A phenylalanine in a loop marks one side of the site on our target, a DUF3303 domain-containing protein from Rhodospirillales. The site continues across several strands to a helix, and the binder is a 94-residue minibinder. Every structure and effect described here is computed, not measured.

Target: MAHAMFKRYKVLFTRPLPGLRPGRPERDAMVERLKRFASQNGMAGDLHAIAPNAGFGILEIQCTDKLARRLSDLSDVESVLEA

Starting binder, the first parent: SPNLSDAEKTKLAAIGLLNLLERNLKPEVPGVEIEYQLEKDGKTWDVTVKIDGKEVVLDKLIITPEPGILNVESESSGFLDAVEEMLREYLANQ

Structure prediction before any mutation:
């Protein structure tokens, strides 16, 4: 198996999601949606971590470049930023 | 638009990103404004984040669209992290 290369990405959503504060149900649902998307596309191994301290409307993930470039396929995701 | 040059597409992507960031912050930080100006090099954005007219984040960014992502190079090496910290501090003081 090739070694996965994980990078930090910021995910910006199509609208501000007030429930994206840490510990809110809407944030947890979005986190689960991202995990399900990765799994359903055979990319569960491409998702390394989702940071618990993401800001409102901004979620930090650590994943492969391959997964990062697919996340905008989700209707709720507007932009994926590599910084 | 299919008639835009790569440079024009890059400029529009950068503007779209900065406007989106302001929009997503406003519900939590109503007084936030993100001002930006493209430098003469056509690549570097001078970016100022203000709350109620006061500058809270200053940076220079190069924003480059790639398939499926935007690359954000920051002179401070931490623009988005600084914005997130500003937000966290603002909310802690509400």
């Amino acid at each position: 198996m090739a070694h996965a290369m994980f990078k930090r990405y910021k995910v910006l959503f199509t609208r501000p999601l007030p429930g994206l504060r840490p510990g809110r149900p809407e944030r947890d649902a979005m986190v689960e949606r991202l995990k399900r998307f990765a799994s359903q596309n055979g990319m569960a191994g491409d998702l390394h971590a989702i940071a618990p301290n993401a800001g409102f409307g901004i979620l930090e993930i650590q994943c492969t470049d391959k997964l990062a470039r697919r996340l905008s396929d989700l209707s709720d995701v507007e932009s994926v930023l590599e910084a | 638009s299919p008639n835009l040059s790569d440079a024009e597409k890059t400029k529009l992507a950068a503007i779209g990103l900065l406007n989106l960031l302001e929009r997503n912050l406003k519900p939590e930080v109503p007084g936030v404004e993100i001002e930006y100006q493209l430098e003469k090099d056509g690549k570097t954005w001078d970016v100022t984040v203000k709350i109620d007219g006061k500058e809270v984040v200053l940076d220079k960014l190069i924003i480059t669209p790639e398939p499926g992502i935007l690359n954000v190079e920051s002179e401070s090496s931490g623009f988005l992290d600084a914005v997130e910290e500003m937000l966290r501090e603002y909310l802690a003081n509400q």

Trial 1 changes N to M at position 24, in the binder's first helix, where asparagine grazes target F13, R15, P16, F56 and G57. Predicted binding is preserved. Methionine lies against target L12, G57 and I58, perhaps offsetting a hydrogen bond lost by binder R23. Only improvements replace the parent, so it stays.

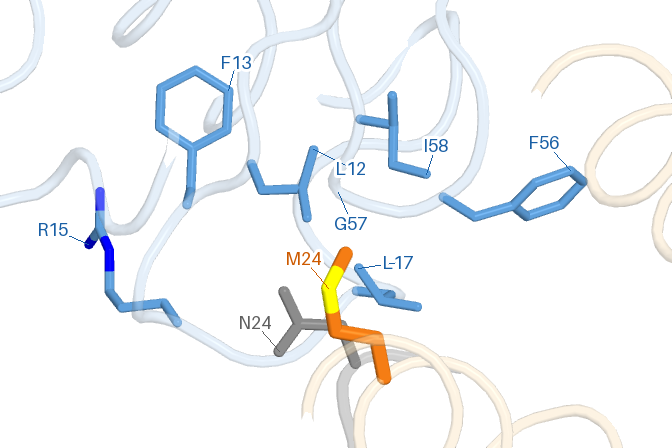
N to M at position 24 near target L12, G57 and I58, with the old side chain gray, the new orange and the target blue. Only one of the repeated predictions is pictured each time, with dashes for its possible hydrogen bonds; a bond that most other predictions lack is treated as absent in the text.

Trial 2 changes E to V at position 28, where glutamate forms a salt bridge with target R21 and rests on target F56. Neither parent nor variant is the better predicted binder. Valine keeps the ring contact, suggesting that this bridge is dispensable.

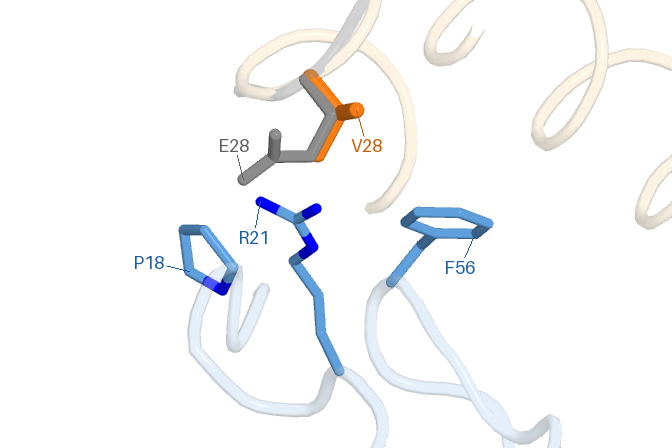
E to V at position 28, with target P18, R21 and F56.

Trial 3 changes D to E at position 81, in the second helix, where aspartate pairs with target R8 and K10 near target E60. Engagement likely remains steady. Both bridges go, but so does the approach to a like charge, which may compensate.

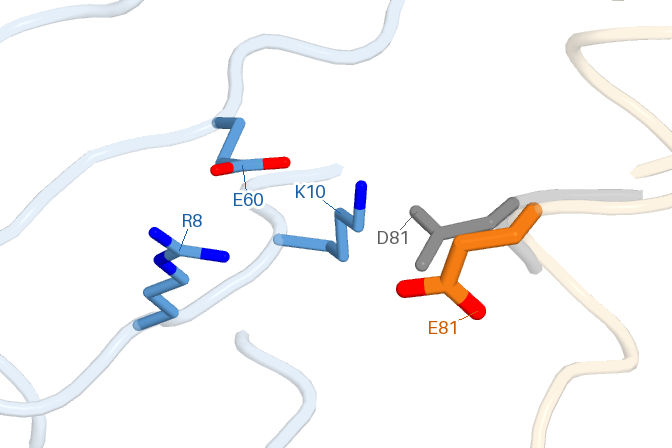
D to E at position 81, with target R8, K10 and E60.

Trial 4 changes N to K at position 71, in the fourth strand, where asparagine brushes target E82. This likely makes a tighter binder, and the variant becomes the parent. Lysine lies against that glutamate, and the pairing may outweigh its closeness to the positive target R69.

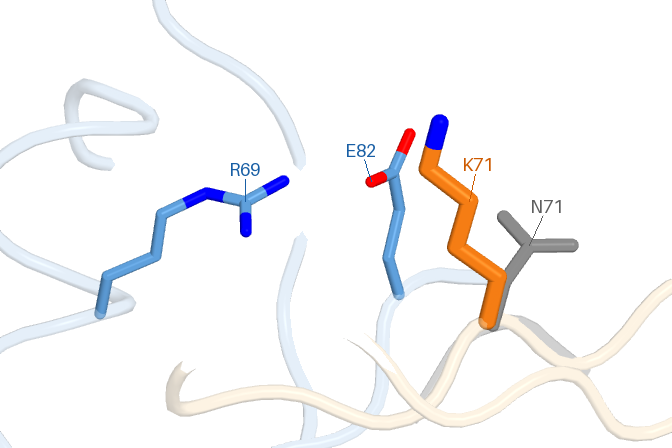
N to K at position 71, with target R69 and E82.

Trial 5 changes L to F at position 25, Q to K at 37, I to E at 62 and A to N at 82. Only the leucine reaches the target, skimming its I58. We expect tighter binding, and all four changes carry forward. The new ring meets target F56 and I58, while binder N24 shifts its hydrogen bonding to the backbone of target F56 and G57. Fuller hydrophobic packing is a plausible cause, though no change is isolated.

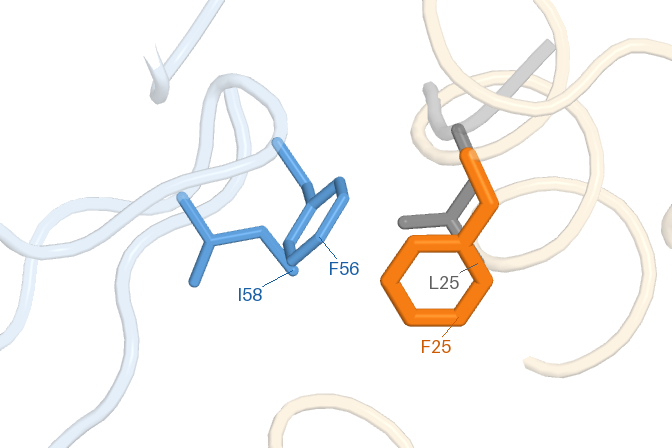
L to F at position 25, with target F56 and I58.

Trial 6 changes L to Y at positions 20 and 21, R to E at 23 and E to A at 66. Both leucines touch target L12, the arginine hydrogen-bonds to the backbone of target F13 and T14, and the glutamate pairs with target R69. Modelled binding is weaker than the parent's. The tyrosines add contacts, but positions 23 and 66 disengage. The added bulk may not repay the lost polar bonds.

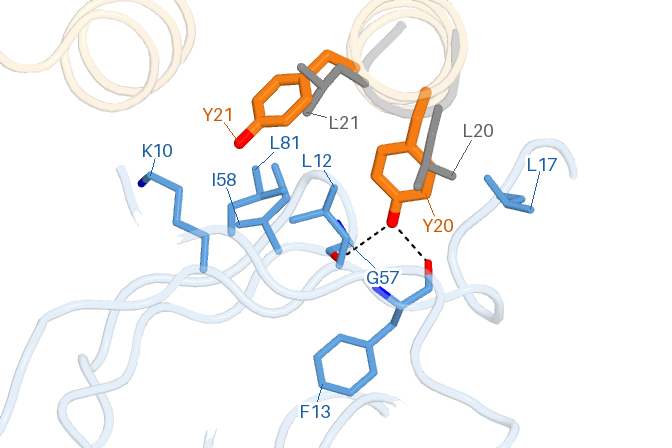
L to Y at positions 20 and 21, with target L12, F13, I58 and L81.

Trial 7 changes P to K at position 67, I to E at 69 and K to N at 71. The proline's backbone bonds to target R69, the isoleucine nestles among target A68, R69 and V80, and the lysine meets target E82. Predicted binding is greatly diminished. No reliable pose emerges, though a charge in the isoleucine's largely nonpolar niche could contribute.

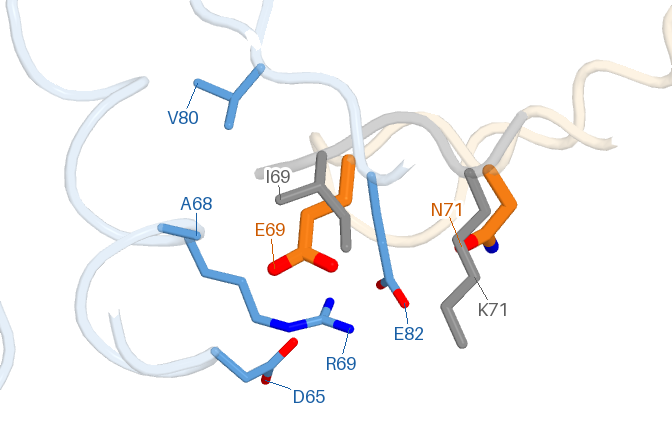
I to E at position 69 and K to N at 71, laid onto the parent's pose, with target A68, R69, V80 and E82.

Trial 8 changes G to Y at position 68, V to Y at 72, L to Q at 80 and D to Q at 81. Glycine skims target A68, R69, S72 and V80, valine pairs backbones with target E82, and the other two contact target K10. The parent is by far the better predicted binder. The variant cannot be placed with confidence, so crowding of the paired strands by tyrosine is only a guess.

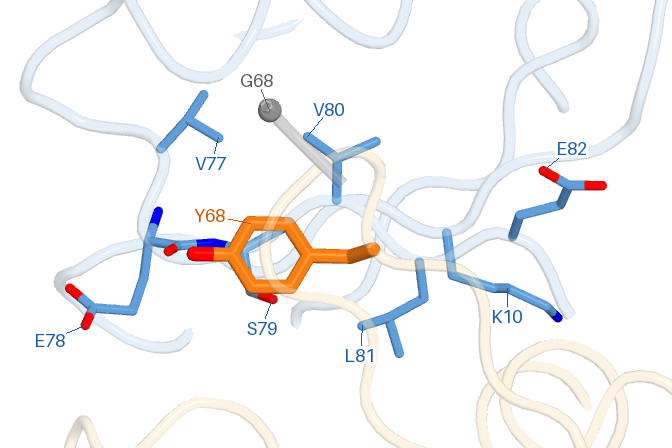
G to Y at position 68, laid onto the parent's pose, with target S79, V80 and L81.

Trial 9 changes K to Q at position 37, L to S at 58 and N to A at 82, none in lasting contact with the target. Engagement likely intensifies, and this becomes the parent. The new residues make no steady contact either, but binder N24 and E28 now engage target R15. Any effect seems indirect, and the contacts do not show how it arises.

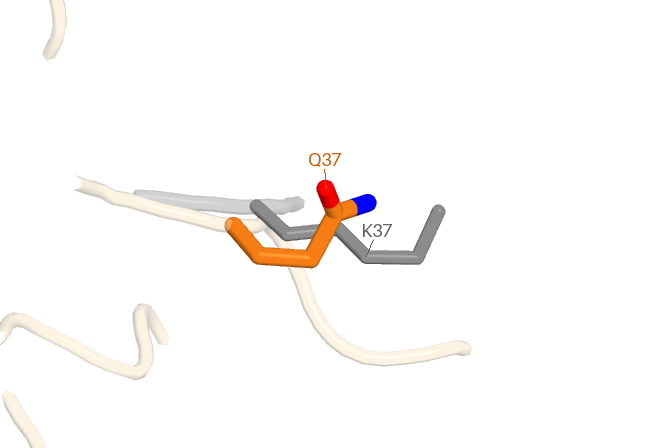
K to Q at position 37, with no target residue near enough to draw.

Trial 10 changes N to Y at position 24, I to S at 69 and L to I at 70. Asparagine hydrogen-bonds with target F13, R15 and F56, isoleucine fills its niche, and leucine pairs backbones with target V80 and E82. The result is likely a much looser binder. The pairing survives and tyrosine packs broadly, but serine touches only target V80. The emptied niche and the lost bond to target R15 may both matter.

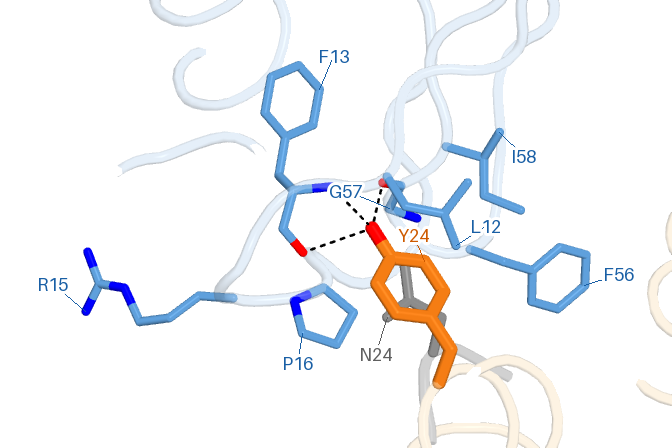
N to Y at position 24, with target F13, R15, F56 and G57.

Trial 11 changes N to W at position 24, I to M at 69 and D to M at 81, whose partners include target F13, V80 and K10 respectively. We expect far looser binding. Positions 24 and 69 gain neighbours, but the salt bridges at 81 vanish and binder L20 and L21 leave target L12. Tryptophan may be wedging the helix away.

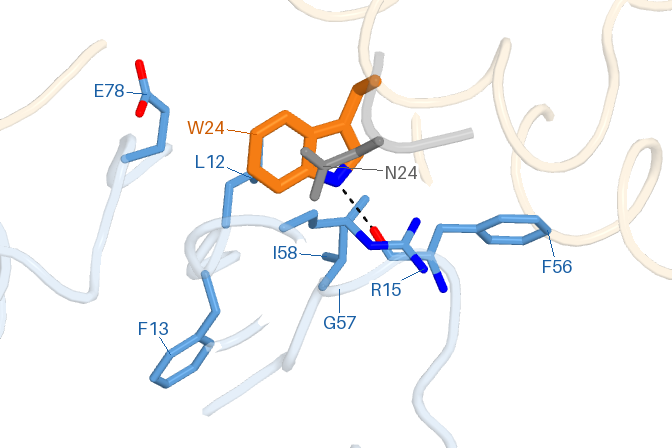
N to W at position 24, with target L12, F13, R15 and F56.

Trial 12 changes L to F at position 17, N to L at 24 and F to L at 25. In order, the old residues touch target L81, bond with target F13, R15 and F56, and cover target F56 and I58. Modelled binding is much weaker. Position 17 adds target L12, but 24 loses its hydrogen bonds and 25 no longer reaches target I58, losses that probably dominate.

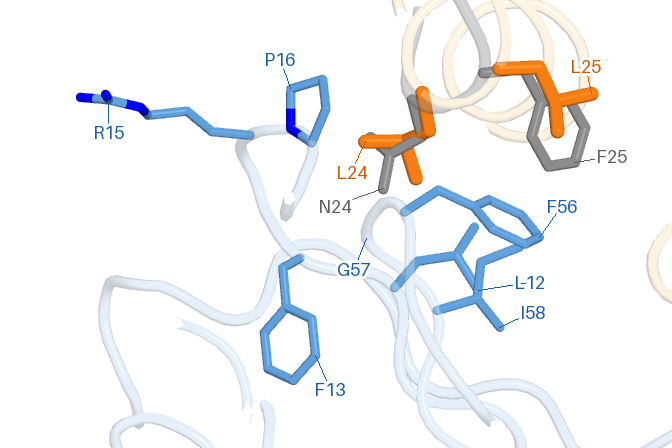
N to L at position 24 and F to L at 25, with target R15, F56 and I58.

Trial 13 changes N to L at position 24, G to N at 31 and E to K at 73. Of the old residues, only the hydrogen-bonding asparagine holds the target. Predicted binding is diminished. Leucine touches target L12 and P16, and binder E28 loses target R15. The likely problem is a side chain unable to bond to the target's backbone, though the other changes may contribute.

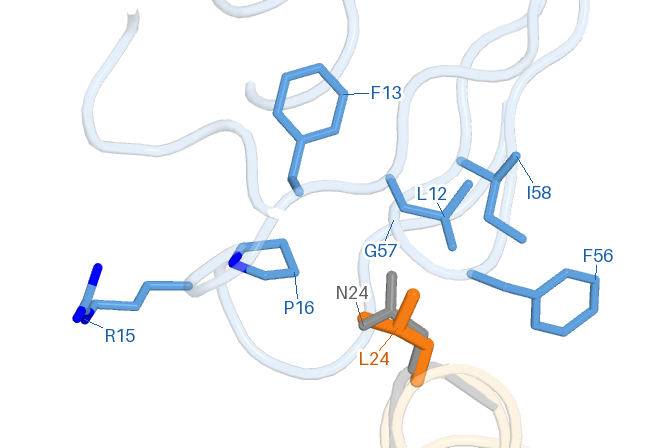
N to L at position 24, with target L12, R15 and P16.

Trial 14 changes L to W at positions 21 and 87 and E to W at 66, which contact target L12, F56 and R69 respectively. The parent is predicted to bind far better. Binder W21 makes only glancing contact, the salt bridge at 66 goes, and binder F25 leaves target I58. The rings may be too large to let the helices settle.

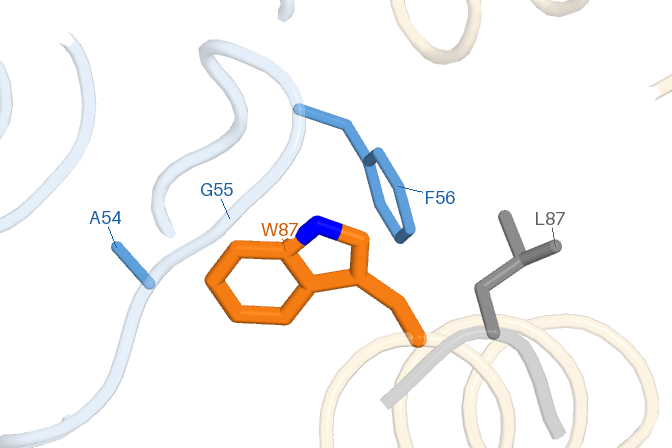
L to W at position 87, with target A54, G55 and F56.

Trial 15 changes L to V at position 21, E to R at 28, V to F at 29 and K to L at 71. The old residues respectively touch target L12, bridge to target R15, graze target F56 and lie along target E82. Engagement likely fades sharply. Arginine now sits near target R21, and binder N24 loses its bonds to target R15 and F56. Positive charge probably suits this arginine-bearing region poorly.

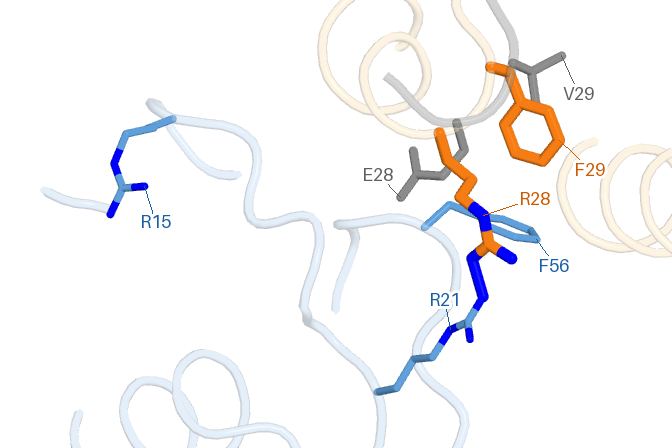
E to R at position 28 and V to F at 29, with target R15, R21 and F56.

Trial 16 changes E to I at position 28, where glutamate pairs with target R15 and touches target F56. This likely makes a looser binder. Isoleucine meets target P18 and F56, but the bridge disappears and binder N24 also releases target R15. Valine may have been tolerated in trial 2 because that parent had no bridge to this arginine.

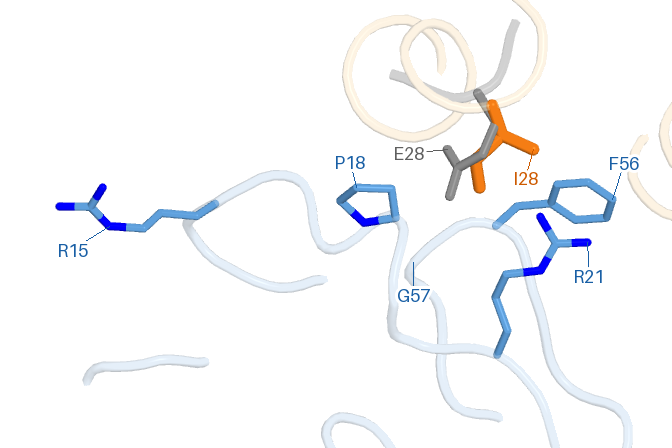
E to I at position 28, with target R15, P18 and F56.

Trial 17 changes E to Y at position 66, V to N at 72, D to F at 81 and E to L at 84. The acids pair with target R69, R8 and K10, and valine rests on target L81. We expect much looser binding. The pose is too uncertain to read, but removing the partners of those basic residues is a plausible cause.

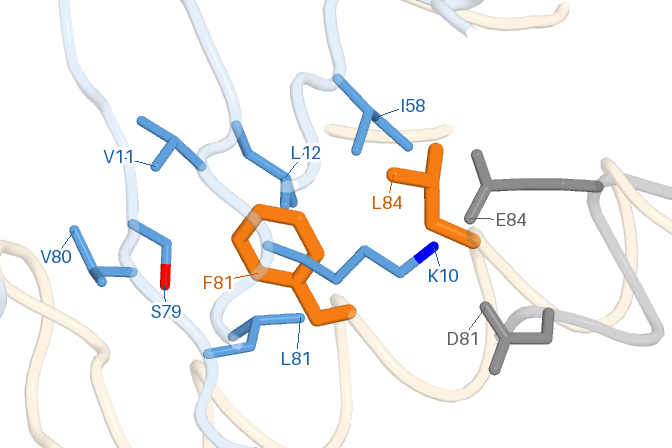
D to F at position 81 and E to L at 84, laid onto the parent's pose, with target K10, I58 and L81.

Trial 18 changes L to M at position 21, where leucine sits against target L12. Modelled binding is weaker than the parent's. Methionine hardly reaches that residue, and binder N24 loses its bonds to target R15 and F56. Leucine's branched shape may help seat the helix.

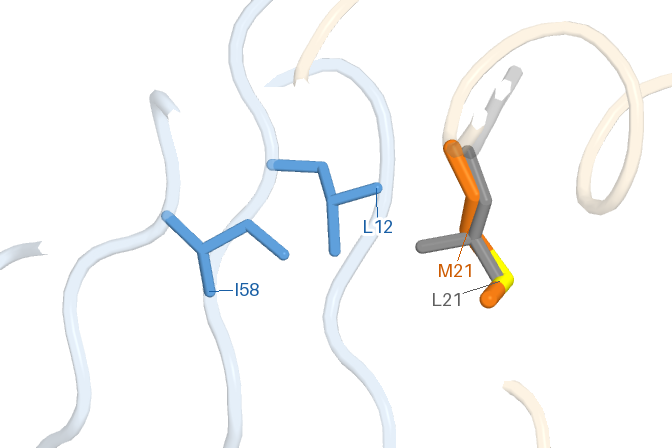
L to M at position 21, with target L12 and I58.

Trial 19 changes I to V at position 69, among target A68, R69 and V80. Predicted binding is preserved, and the parent stays. Valine keeps those neighbours and adds target Y9 and E82, though binder E66 and P67 lose their bonds to target R69. A smaller branched hydrophobe apparently suffices.

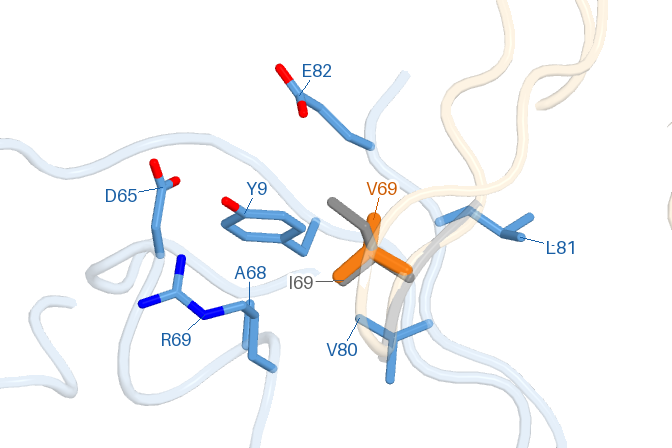
I to V at position 69, with target Y9, A68, R69 and V80.

The best design comes from trial 9 and is predicted to bind far better than the start. It carries L to F at position 25, L to S at 58, I to E at 62 and N to K at 71.

Final binder: SPNLSDAEKTKLAAIGLLNLLERNFKPEVPGVEIEYQLEKDGKTWDVTVKIDGKEVVSDKLEITPEPGILKVESESSGFLDAVEEMLREYLANQ

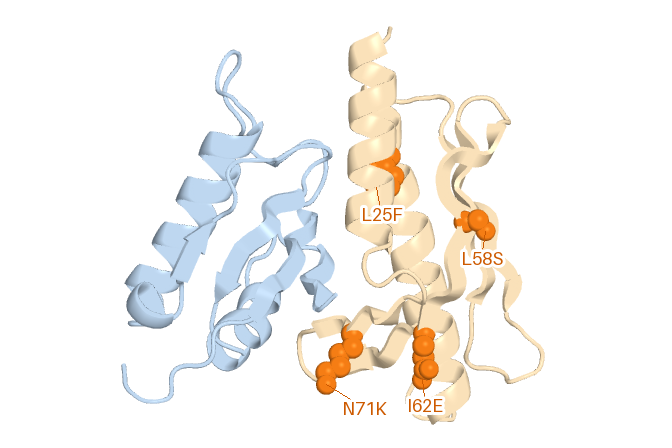
The final complex, target pale blue and binder pale orange, with side chains that differ from the start as orange spheres.

The predictions favor a hydrophobic helical face over target L12, F56, I58 and L81, with leucines at binder positions 17, 20, 21, 87 and 91 and phenylalanine at 25. Beside it they favor binder N24 for hydrogen bonds to the target's backbone and binder E28 opposite target R15. Binder positions 70 and 72 pair backbones with target V80 and E82, supported by isoleucine or valine at 69 and lysine at 71. Acids at binder 66, 81 and 84 face basic target residues, although some individual bridges appear expendable.

The predictions disfavor methionine at 21 and, once the bridge to target R15 exists, loss of the acid at 28. With less certainty, because the changes came in groups, they also argue against nonpolar or aromatic replacements for a well-bonded binder N24, polar residues at 69, large rings at 21, 68 or 72, and removing several acids at once.